# Nanobody variants against a RelE/ParE family toxin

The target is a type II toxin-antitoxin system RelE/ParE family toxin from Flavobacteriia.

Target sequence: MKSFSIRVLKSAVADLDEAYEYYTDINPKLGERFIKIVNATINDLKKYPYYQIRYDSFRMKVINKFPYVIHYTLDEKKQIVFIYGIRNSYQNPKKYPKV

Starting nanobody, numbered sequentially along the chain: QVQLVESGGGLVQAGGSLRLSCAASGADVFIFTYTWFRQAPGKEREFVAAVRTIDGSTTYLPSVKGRFTISRDNAKNTVYLQMSSLKPEDTAVYYCGGRPGFSLRPNEERGYWGQGTQVTVSS

Backbone model:
Amino acid sequence: MKSFSIRVLKSAVADLDEAYEYYTDINPKLGERFIKIVNATINDLKKYPYYQIRYDSFRMKVINKFPYVIHYTLDEKKQIVFIYGIRNSYQNPKKYPKV
Amino acid sequence: QVQLVESGGGLVQAGGSLRLSCAASGADVFIFTYTWFRQAPGKEREFVAAVRTIDGSTTYLPSVKGRFTISRDNAKNTVYLQMSSLKPEDTAVYYCGGRPGFSLRPNEERGYWGQGTQVTVSS
């Protein structure tokens, strides 16, 4: 089965940098654990990105054991997952990523 | 588990060039920082250059900036170190290293690295 390619937008890179710094400041091993689980979640999306659309054209994938969610869109034709944000689960929906 | 395999080392005259390669395989390489370190006999391991996979950002040891270029081939999961204007003081075993994440910490000993490849620069 053909896997999707991943494209991480600048906004999502900034989100990841912020979250990583937050956890690493608490404990370097916690920062490592966060990134390992994010990597695993992205690998899952490469294989199966067809989670339910939640708002506009965005889909959401929870990051296990951390209060963060991947916000992404899917181009089925080109087989690309576009990751727009990695946001705290309690974030105000008005602040969610837009296309 | 990530495995890293270096190649491209050798003997070169001062002023010459070499291109080192580092092939990565295994899980969790998507959000990853690749690093080149070097170690000369009797010296501590020294940071040389790093590149983040997520956005291609790079950093360099000041003494190699402008002479060395780190780059990544996304399709091959391979990192390169293009070395030019080589000097005898660049003689060392060069190690490809890496860790999950974004942070580039000098002398970071956590993570993965390969067996090393010898670079010898003669006068």

All structures and binding outcomes here are computational predictions, and none has been measured.

## Trial 1: R99->G and G101->S

With R99->G and G101->S in CDR3, computed binding goes up. The binder's R99 only grazes target Y20 and E32, and glycine gives up those contacts. At 101, serine keeps glycine's light touch on target I35 and also brushes Y20. Such faint contacts do not explain the gain or show which change is responsible. Both changes enter the baseline.

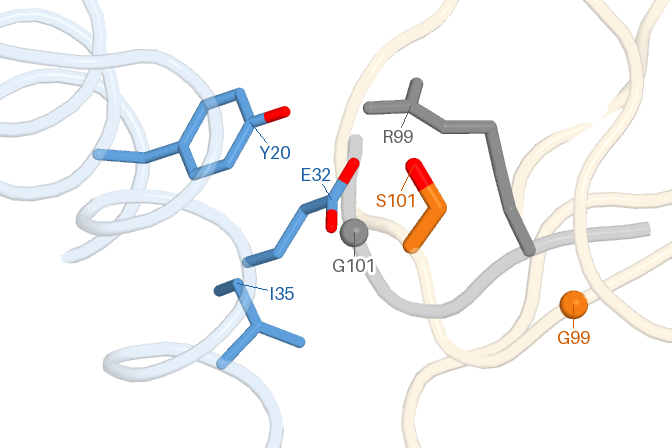
R99->G and G101->S near target Y20, E32 and I35, with old side chains gray, new ones orange and target residues blue. Each close-up shows one of several predicted models, with close polar atoms joined by dashes; a bond that most other predictions lack is treated as absent in the text.

## Trial 2: I54->T and S103->L

The calculation strongly disfavors I54->T in CDR2 combined with S103->L in CDR3. In the baseline, I54 rests against target V8 and V13, and S103 against Y20. The variant cannot be placed reliably on the target. Threonine may be too small and polar for the valines, or leucine too bulky beside Y20. Neither change is kept.

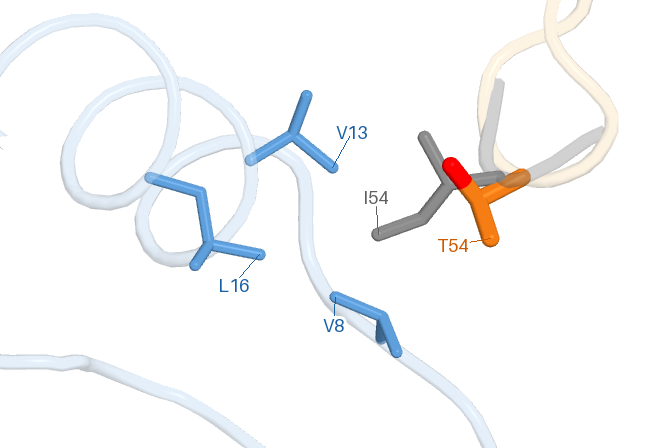
I54->T overlaid on the baseline pose, with target V8, V13 and L16.

## Trial 3: I31->F and R105->L

Changing I31->F in CDR1 and R105->L in CDR3 gives a variant expected to be a weaker binder. I31 contacts target I35, V38 and N39, with a backbone hydrogen bond to N39. Phenylalanine keeps V38, N39 and that bond, but trades I35 for L16 and I42. L105 loses arginine's salt bridge to target E21, and the binder's D55 leaves V13. The ring's fit or the missing charge pair could be the cost. The baseline stands.

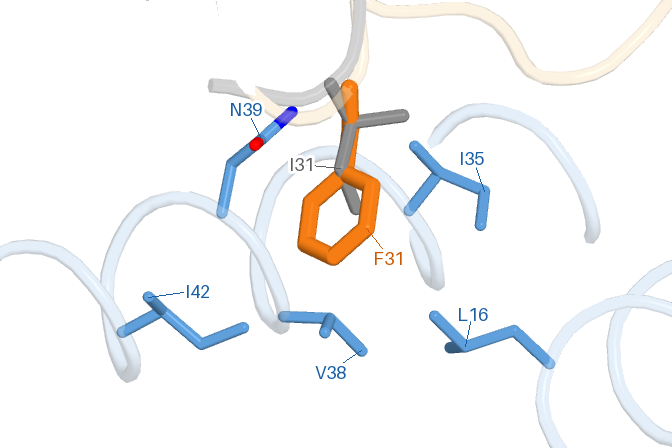
I31->F among target L16, I35, V38, N39 and I42.

## Trial 4: F30->I and I31->N

The CDR1 pair F30->I and I31->N is computed to be highly unfavorable. The baseline's F30 covers target I6, V8 and I42, while I31 lies against I35, V38 and N39. No dependable binding arrangement emerges for the variant. Shrinking one side chain and making its neighbor polar plausibly leaves this largely hydrophobic surface poorly covered. Both changes are dropped.

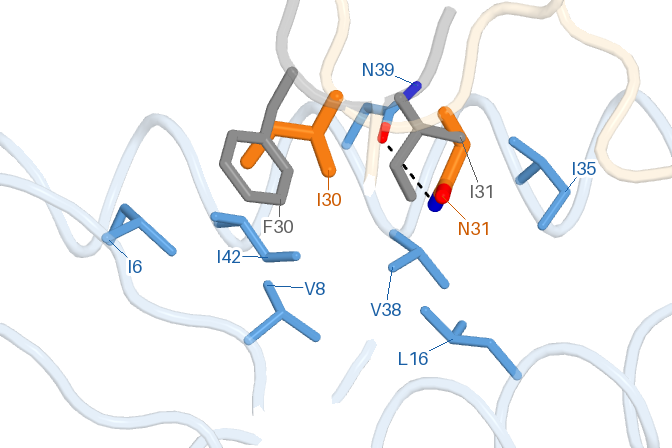
F30->I and I31->N with target I6, V8, I35, V38, N39 and I42.

## Trial 5: F30->Q and S103->M

With F30->Q in CDR1 and S103->M in CDR3, the modelled interaction gets much weaker. The variant's position is too uncertain to say what replaces the contacts of F30 with target I6, V8 and I42, or of S103 with Y20. A polar amide seems a poor partner for those aliphatic residues, although the longer methionine may also contribute. The baseline is unchanged.

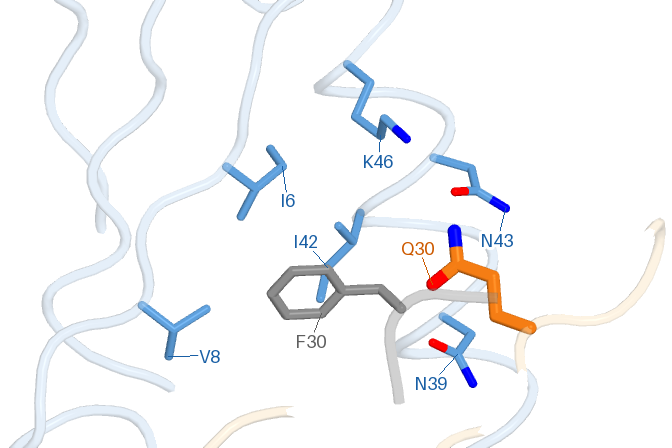
F30->Q superimposed on the baseline pose, near target I6, V8 and I42.

## Trial 6: D55->I and F102->R

Computed binding falls sharply with D55->I in CDR2 and F102->R in CDR3. Beforehand, D55 touches target V13, and F102 sits among the helical residues L16, D17, Y20 and I35. Afterwards, there is no trustworthy model of the complex. Arginine could in principle pair with D17, but it would bring a charge into mostly nonpolar surroundings. Its effect cannot be separated from that of I55, and neither is retained.

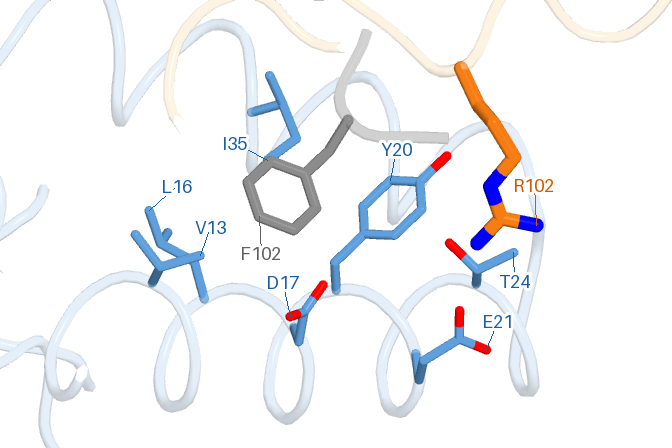
F102->R laid over the baseline pose, with target L16, D17, Y20 and I35.

## Trial 7: D55->M

On its own, D55->M in CDR2 is strongly disfavored by the calculation. Aspartate contacts target V13, and the methionine variant finds no convincing placement. The contact does not explain this, since methionine would ordinarily suit a valine. Aspartate may help shape the loop, which could also account for part of the loss with D55->I. D55 stays.

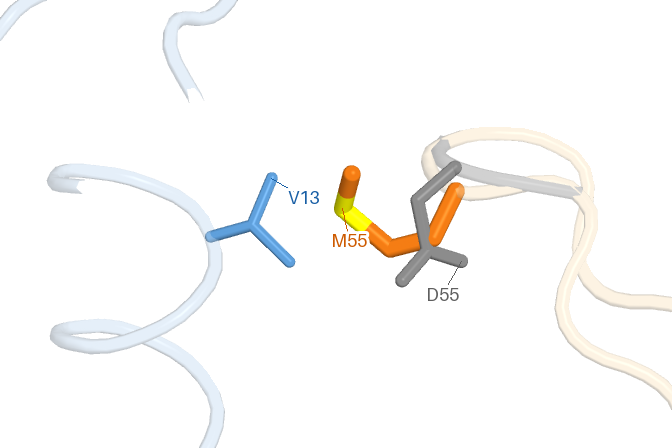
D55->M overlaid on the baseline pose beside target V13.

## Trial 8: R110->K

The CDR3 change R110->K leaves computed binding about the same. In this baseline, R110 makes no lasting contact with the target. Lysine forms a salt bridge with target E32 but also comes near the positive K29, so attraction and repulsion may cancel. The baseline keeps R110.

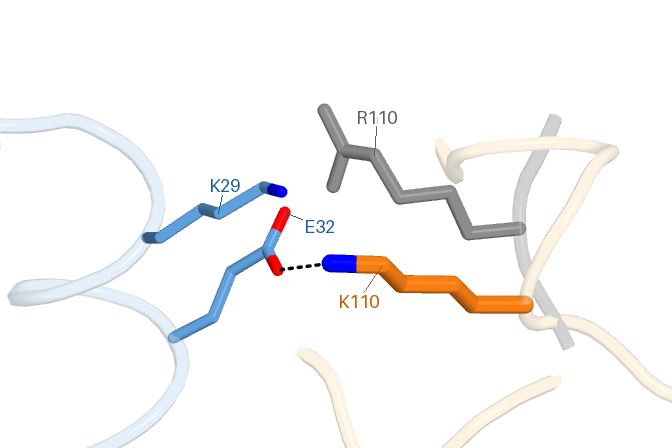
R110->K next to target K29 and E32.

## Trial 9: R52->I and F102->K

A much weaker binder is expected from R52->I in CDR2 together with F102->K in CDR3. The changes remove the arginine that forms a salt bridge with target D17 and the ring that contacts L16, D17, Y20 and I35. Where the variant would sit is unresolved. Losing a charge pair and putting lysine against a nonpolar patch are both plausible causes. Neither change goes forward.

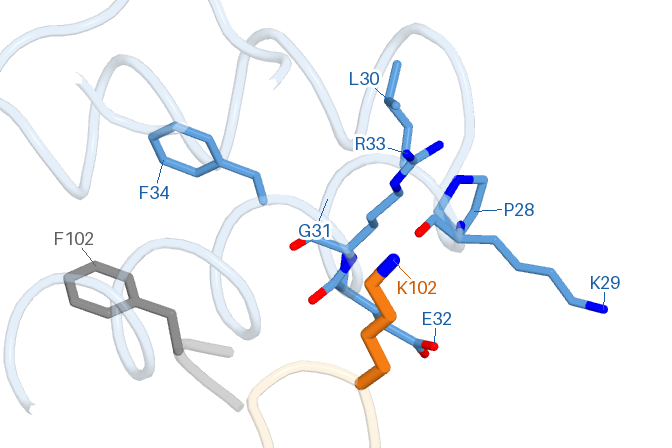
F102->K in the variant laid onto the baseline pose, with target residues P28 through F34.

## Trial 10: I31->L

With I31->L in CDR1, the modelled interaction is essentially unchanged. Leucine keeps isoleucine's contacts with target I35, V38 and N39, including the backbone hydrogen bond, and also reaches L16. The binder's D28 gains a backbone hydrogen bond to target N43. These additions bring no clear benefit, and the site appears to accept either aliphatic shape. I31 remains in the baseline.

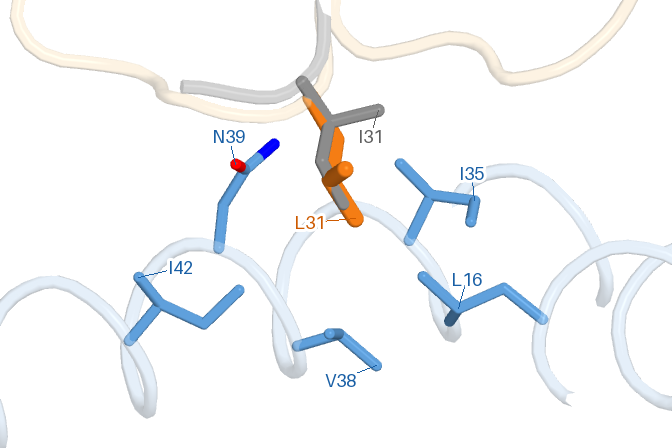
I31->L among target L16, I35, V38 and N39.

## Trial 11: F30->K and R52->W

F30->K in CDR1 with R52->W in CDR2 is computed to be very unfavorable. The baseline has an aromatic ring against target I6, V8 and I42 and a salt bridge from R52 to D17, whereas the variant yields no credible complex. Lysine offers a charge to a hydrophobic patch, and tryptophan cannot match aspartate's charge, so either could be responsible. Both are discarded.

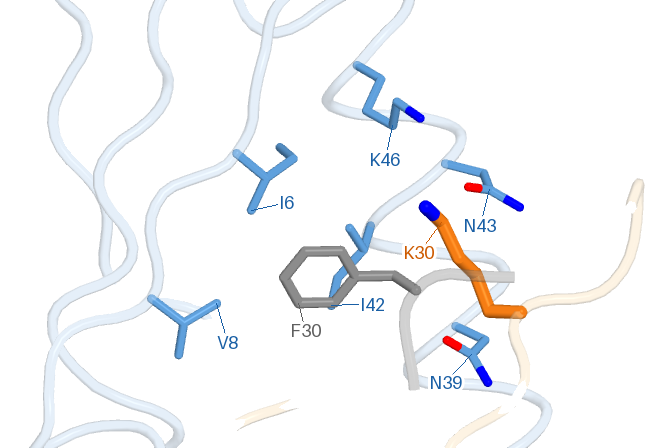
F30->K superimposed on the baseline pose, near target I6, V8 and I42.

## Trial 12: F102->L

The single CDR3 change F102->L makes the modelled interaction much stronger. Leucine retains phenylalanine's contacts with target L16, Y20 and I35 but no longer touches D17. The binder's S103 also comes away from Y20. The gain thus accompanies a loss of contacts, which suggests a better fit: a smaller hydrophobic side chain may settle into the patch without crowding the charged D17. L102 joins the baseline.

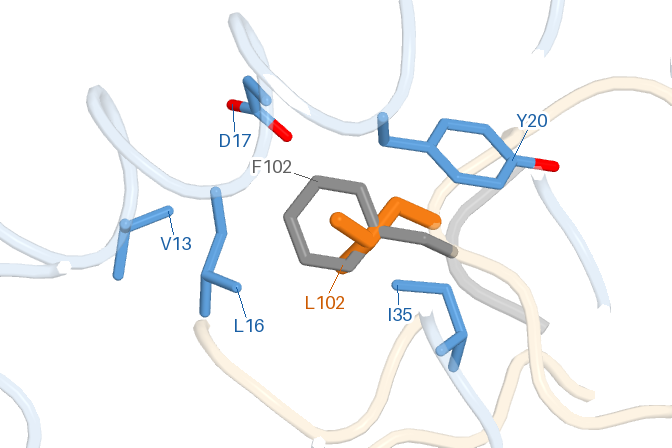
F102->L with target L16, D17, Y20 and I35.

## Trial 13: G99->R and G111->Y

The calculation favors G99->R, which restores the starting residue, together with G111->Y. Neither CDR3 position has a consistent target contact before or after. Elsewhere, the binder's D28 gains a backbone hydrogen bond to target N39, I31 reaches L16, and R110 forms a salt bridge with E32. Replacing flexible glycines may steady the loop and adjust how the nanobody sits, though neither change can be credited alone. Both are carried forward.

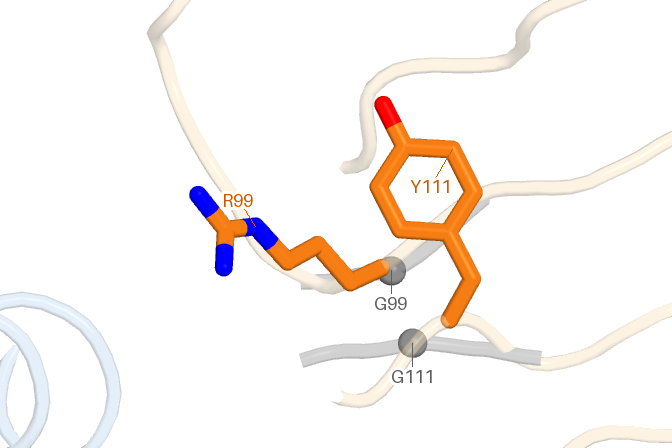
G99->R and G111->Y, with no target residue close enough to be drawn.

## Trial 14: F30->L and L102->S

Computed binding goes down with F30->L in CDR1 and L102->S in CDR3. L30 keeps target I42 and makes a backbone hydrogen bond to N39, but loses I6 and V8. S102 keeps L16 and hydrogen-bonds to D17, but loses Y20 and I35.

Elsewhere, the binder's V29 meets N39 and R99 hydrogen-bonds to Y20, while D28 loses its bond to N39 and P100 leaves I35. The new contacts apparently cannot repay the lost hydrophobic packing. The baseline holds.

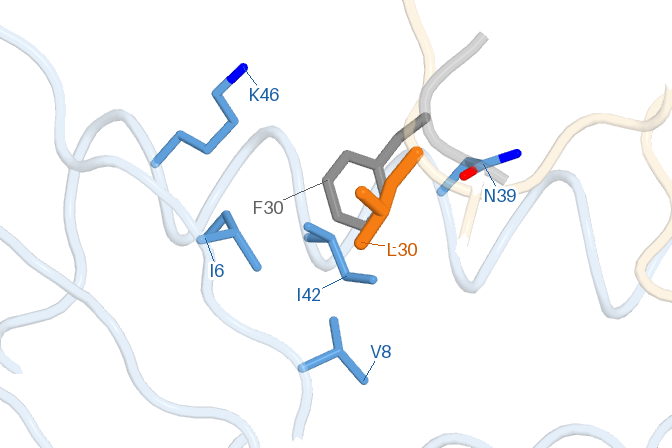
F30->L near target I6, V8, N39 and I42.

## Trial 15: F30->G and L102->D

The variant with F30->G in CDR1 and L102->D in CDR3 is expected to be a far weaker binder. Glycine has no side chain to cover target I6, V8 and I42. Aspartate replaces the leucine that lies against L16, Y20 and I35, and its charge may repel the nearby D17. The modelled placement is unreliable, so these explanations remain inferences. Neither change is adopted.

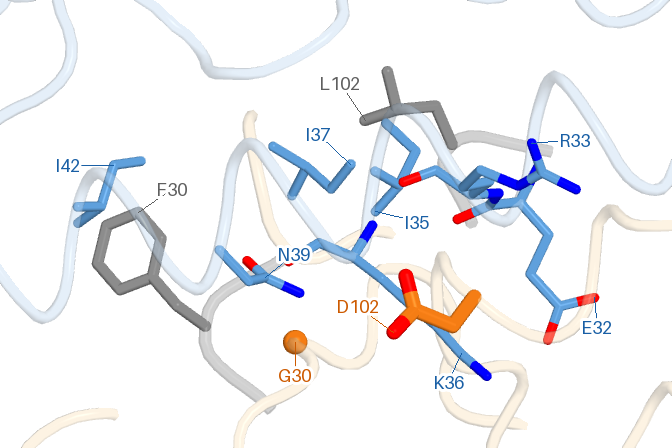
F30->G and L102->D overlaid on the baseline pose, with target residues including I35, K36, N39 and I42.

## Trial 16: F30->M

F30->M alone, in CDR1, lowers computed binding steeply. Methionine touches target N39 and I42 but misses the strand residues I6 and V8, and the nanobody shifts. The binder also loses D28's backbone hydrogen bond to N39, P100's contact with K36 and R110's salt bridge to E32. Hydrophobic character alone seems insufficient here, and the broad, rigid ring may be what anchors the loop. F30 is retained.

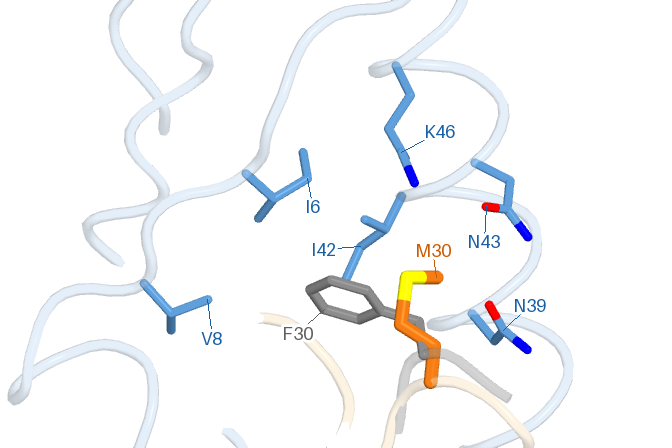
F30->M near target I6, V8, N39 and I42.

## What the target wants from a binder

The best design is the baseline from trial 13, which differs from the start by G101->S, F102->L and G111->Y. It is expected to be a much stronger binder than the starting nanobody, and its interface is predicted with confidence.

Final sequence: QVQLVESGGGLVQAGGSLRLSCAASGADVFIFTYTWFRQAPGKEREFVAAVRTIDGSTTYLPSVKGRFTISRDNAKNTVYLQMSSLKPEDTAVYYCGGRPSLSLRPNEERYYWGQGTQVTVSS

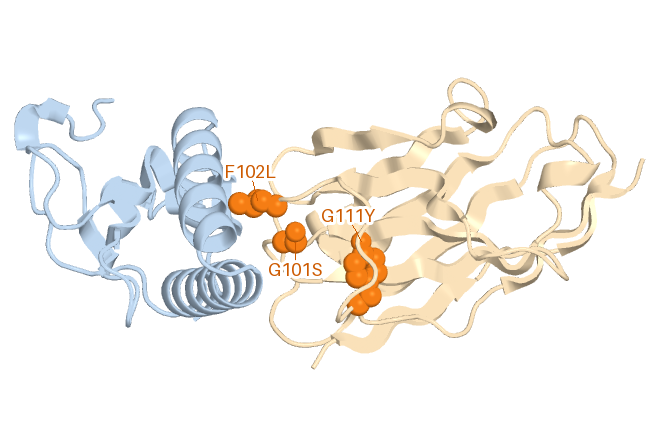
The final complex, with the target pale blue, the binder pale orange and side chains that differ from the start as orange spheres.

The predictions favor well-fitted hydrophobic side chains at the center of the interface. Binder position 30 does best with phenylalanine, which spans target I6 and V8 in the strand and I42 in a helix. Position 31 accepts isoleucine or leucine against L16, I35, V38 and N39. At 102, leucine is clearly preferred to phenylalanine against L16, Y20 and I35. I54 adds coverage of V8, V13 and L16, and P100 lies against I35 and K36.

Around this core, the favored design has salt bridges from R52 to target D17 and from R110 to E32, a hydrogen bond from S101 to Y20, and backbone hydrogen bonds from D28 and I31 to N39. Their individual worth is less certain. The predictions also support keeping D55 beside V13, and pairing R99 with Y111, probably for loop shape.

The calculations argue against methionine at 30 or 55. They also disfavor every variant with a polar or charged residue at 30 or 102, or a replacement at 52, 54 or 103, although these were all tried alongside another change. For this target, predicted binding appears to depend more on fitting the hydrophobic patches than on adding contacts.